# Mutating a helical minibinder against a phage minor structural protein

The helical site on this phage minor structural protein poses a mixed chemical problem. Small and aliphatic residues lie among arginines, lysines and glutamates, so a binder has to cover nonpolar surface while accommodating charges of both signs.

Target sequence: MNEMLIDLVENLVFPMLIPVLTGVCGWLLNGHRKEEERDRAVEAGLRTLLRAELLEIHARYVSLGSIPLAAMEEVERIYQAYHSLGGNGTGTKIYEEIKVLSTVG

Starting binder, with 63 residues and two helices at the interface: DKTDIKIEILKELVKEQDRLYELMQEYFEKGDKENYERVKKEDKKAVKETLKKVIEIILEANQ

A model of the two together, with the target as the first chain:
């Protein structure tokens, strides 16, 4: 009885340890990669949201030729966040087009 | 699971916003007001969904 149970354990349980450990390591590595992937996706999402806000401000004020001082200050904050998140070219162009507008009180 | 799906949706929303942004710039340069406004409406919908997904992912990460 005990010899048969010991043989069963050694022949079933021990061979299963390597597949289980390999699966756990894969799950941990996949989970760790997913956490980085999540952070990158959120960062990209935030960049596109900030760019969309710059575009909305651009659309609101460019045809007017002027922009309130408070709105220009907000544009500066939005662009600094955009740039800090790795934003480039297209958001920078919109920002520069807003920056040349006359500021009003 | 659900978080994985939300991450993939957010990636697709970012791609969609990049595409819509390029279209808006093209129509703006052409003076095509009708198509510019049409694409802008599509972009506003994508912006709302992107904000929603970002918030959902952040809240789930902090549980």
């Amino acid at each position: 009885m005990n010899e048969m149970l010991i043989d069963l354990v050694e022949n079933l349980v021990f061979p299963m340890l390597i597949p289980v450990l390999t699966g756990v390591c894969g799950w941990l590595l996949n989970g760790h990669r997913k956490e980085e992937e999540r952070d990158r996706a959120v960062e990209a999402g935030l960049r596109t949201l900030l760019r969309a806000e710059l575009l909305e401000i651009h659309a609101r004020y460019v045809s007017l030729g002027s922009i309130p001082l408070a709105a220009m200050e907000e544009v500066e904050r939005i662009y600094q966040a955009y740039h800090s998140l790795g934003g480039n070219g297209t958001g920078t162009k919109i920002y520069e087009e807003i920056k040349v507008l006359s500021t009003v009180g | 699971d659900k978080t994985d799906i939300k991450i993939e949706i957010l990636k697709e929303l970012v791609k969609e916003q990049d595409r819509l942004y390029e279209l808006m710039q093209e129509y703006f340069e052409k003076g095509d007001k009708e198509n510019y406004e049409r694409v802008k409406k599509e972009d506003k919908k994508a912006v709302k969904e992107t904000l929603k997904k970002v918030i959902e992912i952040i809240l789930e990460a902090n549980q």

All structures and binding outcomes here come from computation, and none has been measured. Each step makes one mutation in the parent, the best binder so far, and is compared with it.

## Leu51Pro

What happens when proline replaces Leu51 in the binder's second helix?

Leu51Pro is predicted to be strongly deleterious. Leucine rests against target Leu49, whereas the variant cannot be placed reliably. Proline lacks a backbone amide hydrogen, so it probably disturbs the helix as well as removing a nonpolar contact.

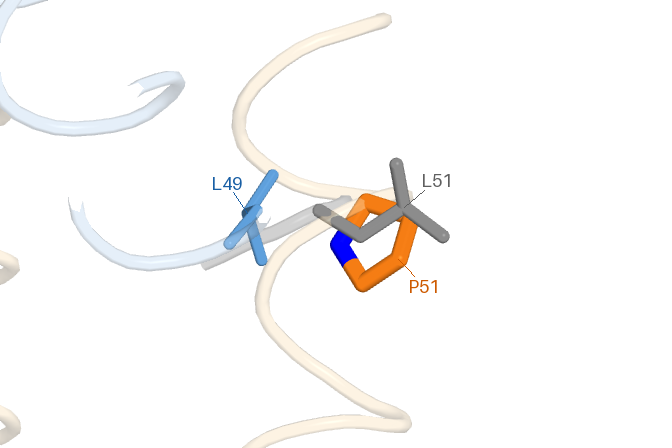
Leu51Pro beside target Leu49, with the old side chain gray, the new one orange and target residues blue. Only one of the repeated predictions is pictured each time, with dashes for its possible hydrogen bonds; a bond that most other predictions lack is treated as absent in the text.

## Tyr21Leu

Can leucine stand in for Tyr21 in the binder's first helix?

The prediction for Tyr21Leu is strongly deleterious. Tyrosine touches target Arg51, Leu55 and Thr90 and hydrogen-bonds to the Thr90 backbone. With leucine, no dependable pose emerges, perhaps because its branched shape fits poorly here.

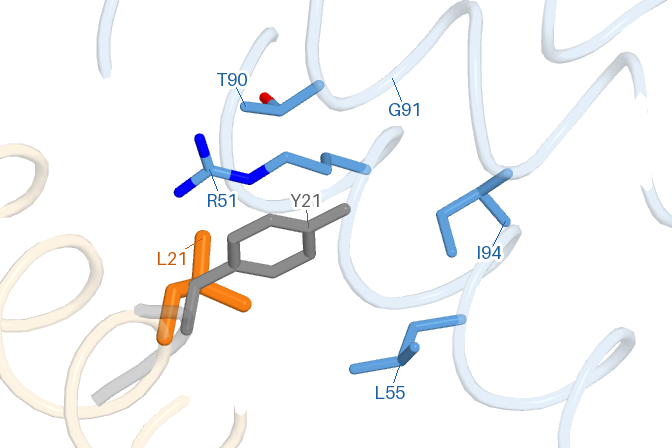
Tyr21Leu among target Arg51, Leu55, Thr90 and Ile94.

## Gln25Lys

How does a positive charge fare at binder position 25?

Gln25Lys is predicted to be highly deleterious. This first-helix glutamine grazes target Leu55, Lys93 and Ile94, while lysine finds no lasting partner. The binder also loses Tyr21's hydrogen bond, Glu29's salt bridge to target Lys93 and Val54's contact with target Leu46. Repulsion from Lys93 is a plausible cause.

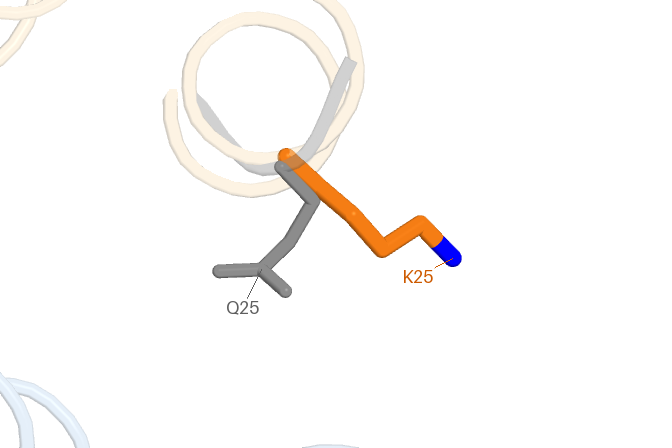
Gln25Lys, with no target residue near enough to draw.

## Gln17Tyr

What does an aromatic ring do at binder position 17?

A strongly deleterious effect is predicted for Gln17Tyr. Glutamine, in the first helix, lies against target Thr48 and hydrogen-bonds to it. The variant has no convincing placement, suggesting that the rigid ring needs more room than is available.

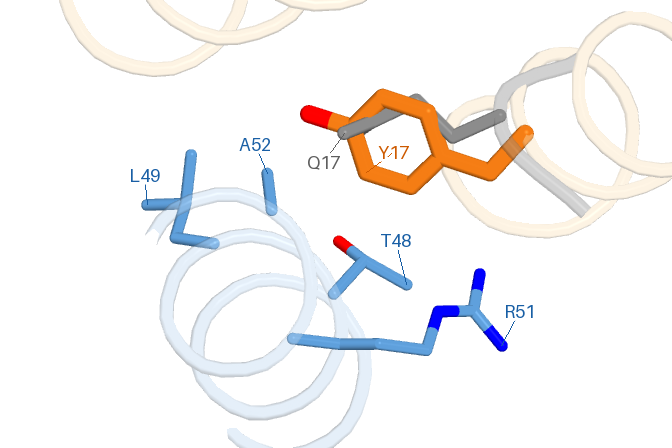
Gln17Tyr near target Thr48, Leu49, Arg51 and Ala52.

## Gln25Met

What if binder Gln25 becomes methionine?

Gln25Met is predicted to be beneficial, and the variant becomes the parent. Where glutamine only brushes the target, methionine settles against its Ile94. Elsewhere, binder Tyr36 gains contact with target Ala59, while binder Val54 leaves target Leu46. A flexible, nonpolar chain probably suits the isoleucine surface better than an amide does.

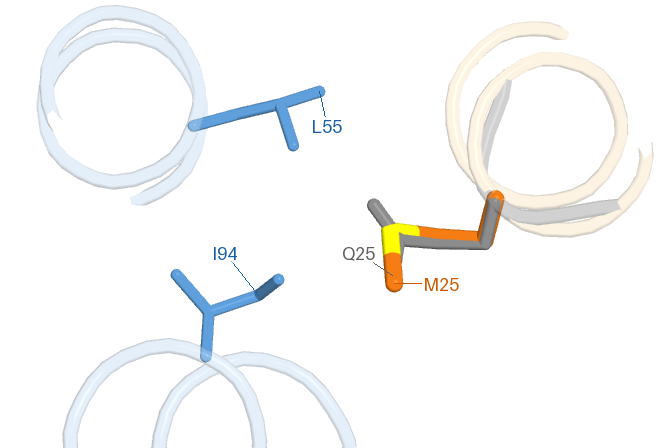
Gln25Met beside target Leu55 and Ile94.

## Val14Ala

What comes of trimming Val14 in the binder's first helix?

Val14Ala is predicted to be severely deleterious. Valine covers target Ala44 and Thr48, and with alanine the binding arrangement becomes uncertain. The two missing methyl groups may be needed to fill the space over these small residues.

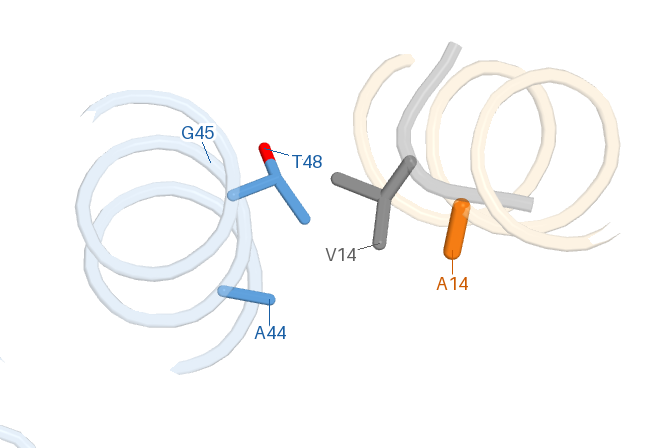
Val14Ala opposite target Ala44, Gly45 and Thr48.

## Val54Asp

How does the interface respond to aspartate at binder position 54?

For Val54Asp, the predicted effect is strongly deleterious. This second-helix valine sits over target Gly45, and the variant lacks a trustworthy pose. A carboxylate there would probably shed water without gaining a compensating charge.

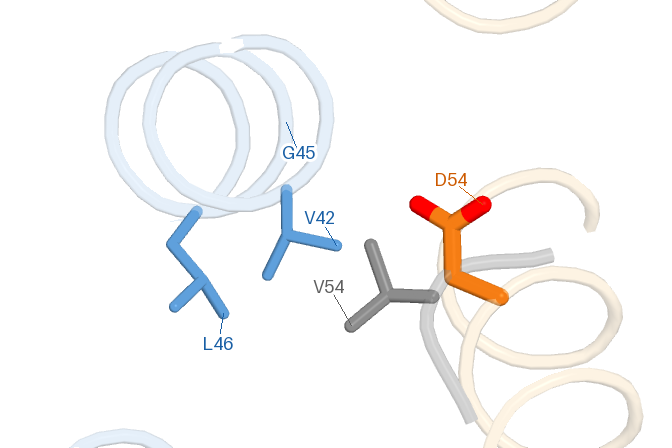
Val54Asp near target Val42, Gly45 and Leu46.

## Asp18Ile

What follows when binder Asp18 becomes nonpolar?

Asp18Ile is predicted to be highly deleterious. From the first helix, aspartate forms a salt bridge with target Arg51. Isoleucine cannot pair with that charge, which may explain why the variant has no well-defined placement.

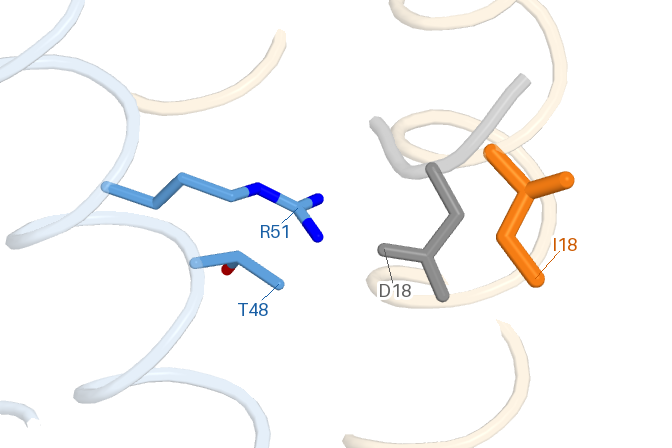
Asp18Ile beside target Thr48 and Arg51.

## Lys11Asn

Can a short amide take over from Lys11 in the binder's first helix?

Lys11Asn is predicted to be deleterious. Lysine lies along target Glu37 and forms a salt bridge with it, but asparagine holds no steady contact. The binder shifts: its Thr3 and Lys6 engage Glu37, while its Ile7 and Val14 leave target Arg38 and Ala44, respectively. The replacement contacts apparently fall short.

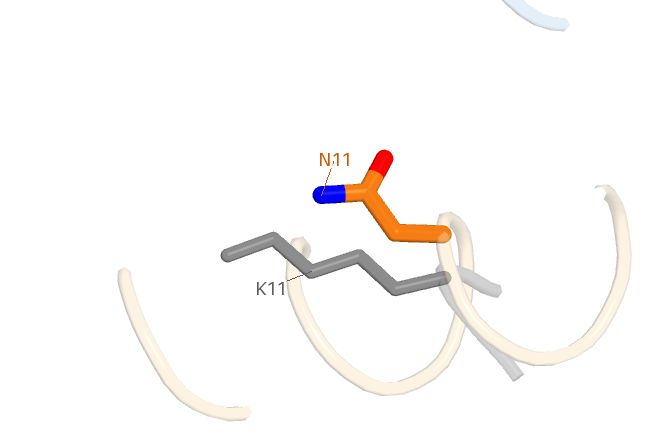
Lys11Asn, with no target residue within drawing range.

## Tyr36Met

How does methionine compare with Tyr36 in the binder's second helix?

A deleterious effect is predicted for Tyr36Met. The ring reaches target Ala59, whereas methionine makes no persistent contact. A flexible chain may be less able to hold this edge of the interface.

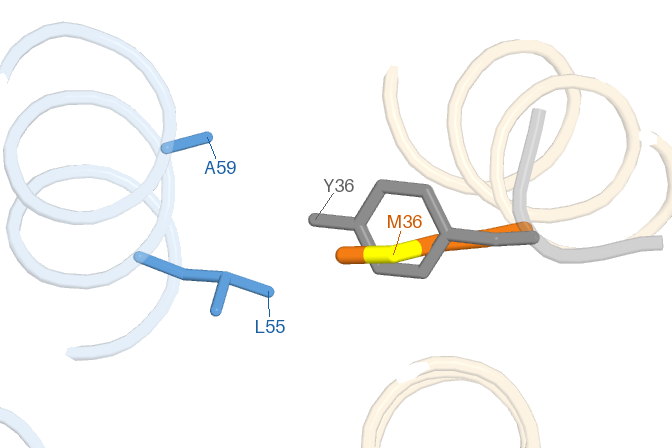
Tyr36Met with target Leu55 and Ala59.

## Lys11Gln

What about a longer amide at binder position 11?

Lys11Gln is predicted to be strongly deleterious. The parent's pairing with target Glu37 gives way to an unreliable pose. Both amides remove the positive charge, suggesting that the salt bridge matters, though the contacts do not explain why glutamine fares worse.

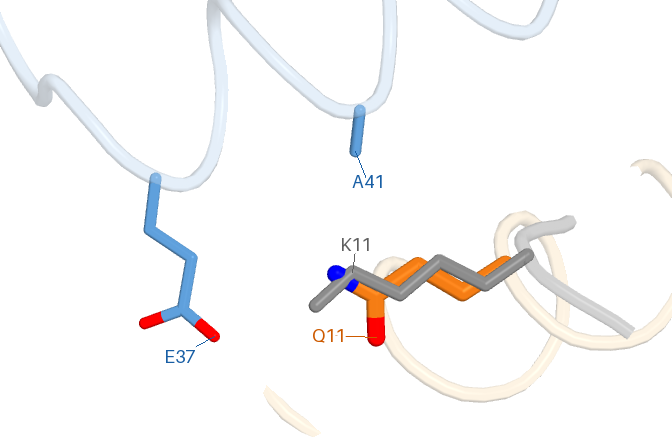
Lys11Gln near target Glu37 and Ala41.

## Tyr21Ala

What happens when binder Tyr21 is cut back to alanine?

The prediction for Tyr21Ala is beneficial, so it joins Gln25Met in the parent. Tyrosine touches target Arg51, Leu55, Thr90 and Ile94 and bonds to the Thr90 backbone; alanine keeps only the Arg51 contact. However, the backbone of binder Gln17 now hydrogen-bonds to Arg51, and binder Met25 reaches target His58.

Removing bulk may let the helix seat better, which leucine might not allow. The gain comes despite binder Glu29 nearing the like charge of target Glu97, and despite binder Tyr36 and Lys40 losing target Ala59 and Glu56, respectively.

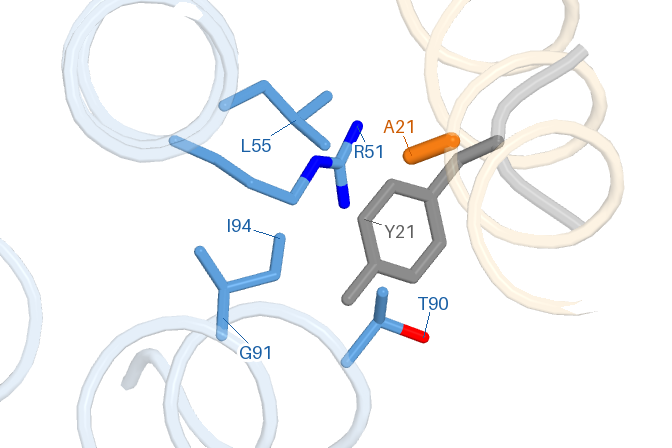
Tyr21Ala among target Arg51, Leu55, Thr90 and Ile94.

## Asp1Ser

Does it matter if the binder begins with serine?

Asp1Ser is predicted to be neutral and is not carried forward. Neither side chain keeps contact with the target from this terminal loop, consistent with a position outside the interface.

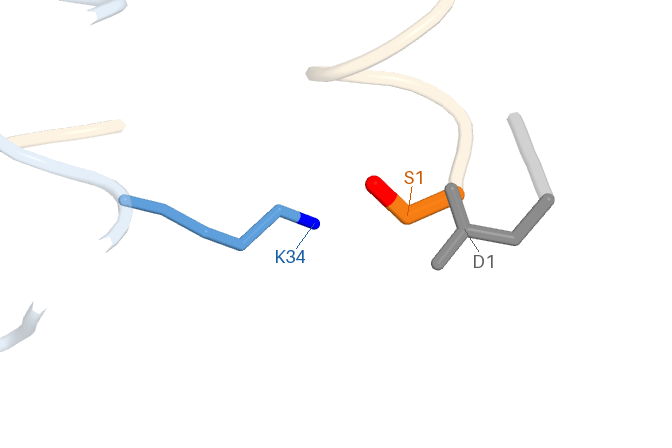
Asp1Ser with target Lys34.

## Val14Ser

How does a small polar residue do at binder position 14?

A strongly deleterious result is predicted for Val14Ser. Valine's packing against target Ala44 and Thr48 gives way to a glancing touch on target Arg51. The binder shifts, bringing its Thr3 and Lys6 to target Glu37 while its Ile7 and Lys11 lose packing. As with alanine, too little nonpolar bulk is the likely problem.

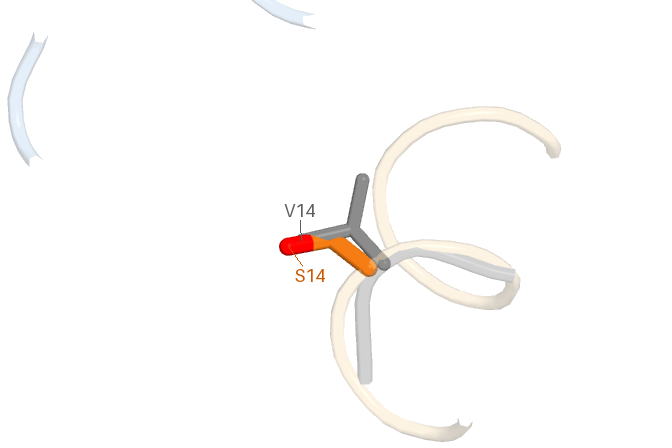
Val14Ser, with no target residue close enough to show.

## Lys44Val

What is the effect of valine in place of Lys44 in the binder's second helix?

Lys44Val is predicted to be severely deleterious. Lysine only skims target Glu10 and Glu56, yet the variant cannot be placed with confidence. Such light contacts hardly explain the loss, though charge attraction and valine's weaker helix preference may both contribute.

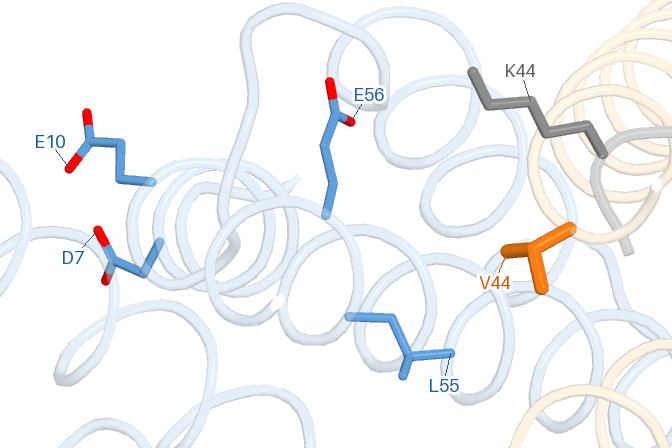
Lys44Val near target Asp7, Glu10, Leu55 and Glu56.

## Met25Ile

Are methionine and isoleucine interchangeable at binder position 25?

The predicted effect of Met25Ile is highly deleterious. Methionine now contacts target His58, Lys93 and Ile94, while isoleucine yields no dependable pose. Both are nonpolar, so methionine's reach and unbranched shape probably make the difference.

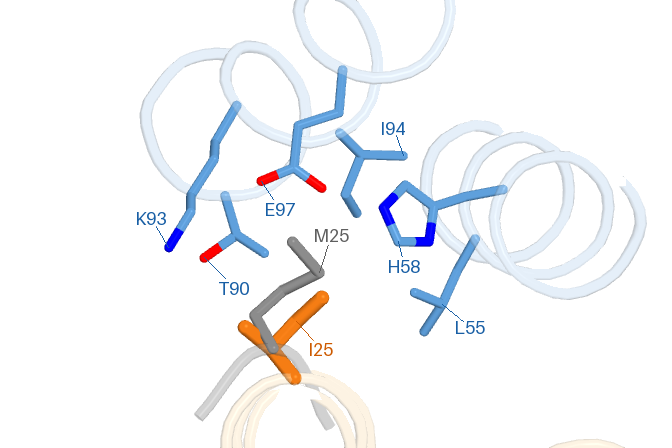
Met25Ile among target Leu55, His58, Lys93 and Ile94.

## Gln17Ser

What if binder Gln17 shrinks to serine?

Gln17Ser is predicted to be beneficial and enters the parent. Serine gives up glutamine's contacts with target Thr48, keeps the backbone hydrogen bond to target Arg51 and adds another hydrogen bond to that arginine. Binder Thr50 takes over from binder Val14 against Thr48. A compact polar group seems to suit a spot where tyrosine may be too large.

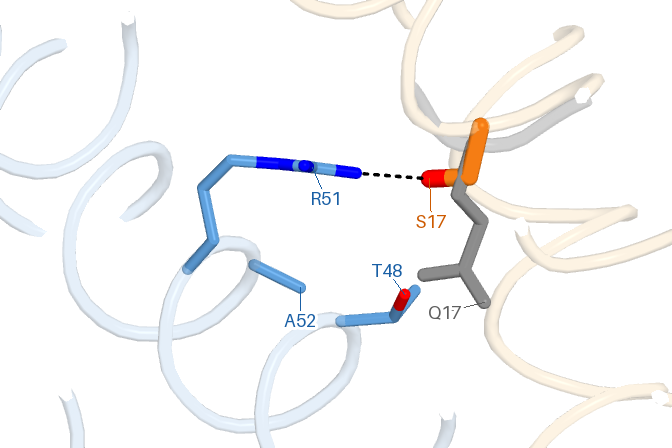
Gln17Ser beside target Thr48, Arg51 and Ala52.

## Leu10Lys

Can lysine replace Leu10 in the binder's first helix?

For Leu10Lys, the prediction is strongly deleterious. Leucine rests on target Ala41, and the variant's placement is uncertain. Lysine would bring charge onto a nonpolar patch near target Arg40, probably an unfavorable setting.

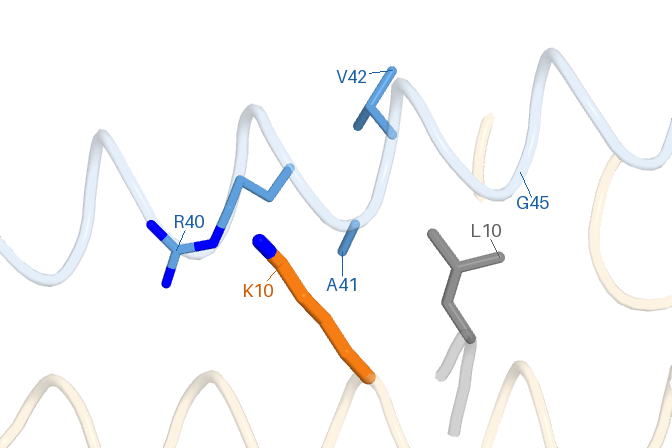
Leu10Lys near target Arg40, Ala41, Val42 and Gly45.

## Val54Ala

How does a smaller nonpolar residue fare at binder position 54?

Val54Ala is predicted to be strongly deleterious. Valine covers target Gly45, but alanine scarcely reaches it or target Ala41. Binder Asp4 also loses its salt bridge to target Lys34, and binder Lys11 its packing against target Glu37. Together with the aspartate result, this suggests that both size and nonpolar character matter.

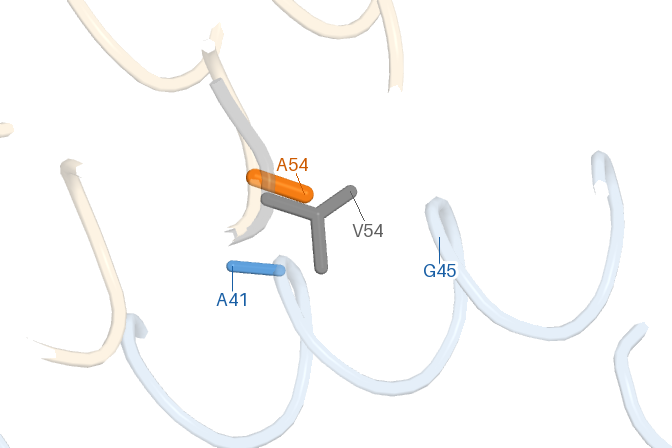
Val54Ala opposite target Ala41 and Gly45.

## Gln17Ser, Tyr21Ala and Gln25Met together

The best design in the series carries these three mutations and is predicted to bind far better than the starting binder.

Final sequence: DKTDIKIEILKELVKESDRLAELMMEYFEKGDKENYERVKKEDKKAVKETLKKVIEIILEANQ

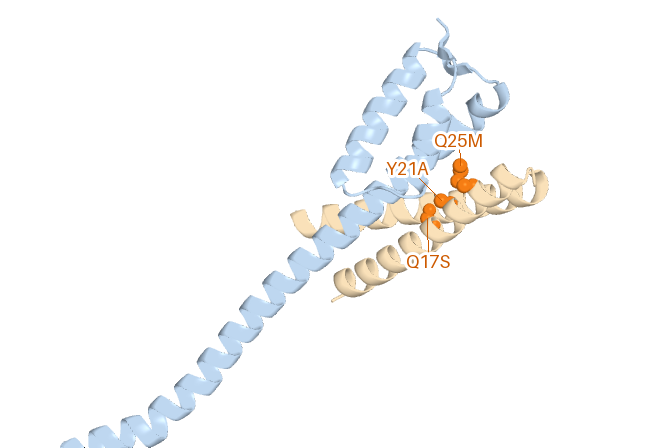
The final complex, with the target pale blue, the binder pale orange and the side chains from Gln17Ser, Tyr21Ala and Gln25Met as orange spheres.

## What does this target want from a binder?

The predictions favor substantial nonpolar side chains over the target stretch from Ala41 to Leu49, supplied by binder Leu10, Val14, Leu51 and Val54. They also favor complementary charges: binder Lys11 with target Glu37, binder Asp18 with target Arg51, and binder Lys44, which pairs with target Glu56 in the final design.

Near target Arg51, small residues are preferred, with serine at binder position 17 and alanine at 21. Position 25 does best with a long, flexible, nonpolar chain reaching target His58, Lys93 and Ile94. Binder Met24, Phe28, Ile57 and Ile58 extend the packing, although no step tests them.

The predictions argue against shrinking binder positions 14 or 54, placing lysine at 10 or 25, burying aspartate at 54, or removing the paired charges. They also disfavor tyrosine at 17, leucine at 21, isoleucine at 25, methionine at 36 and proline within the helix at 51.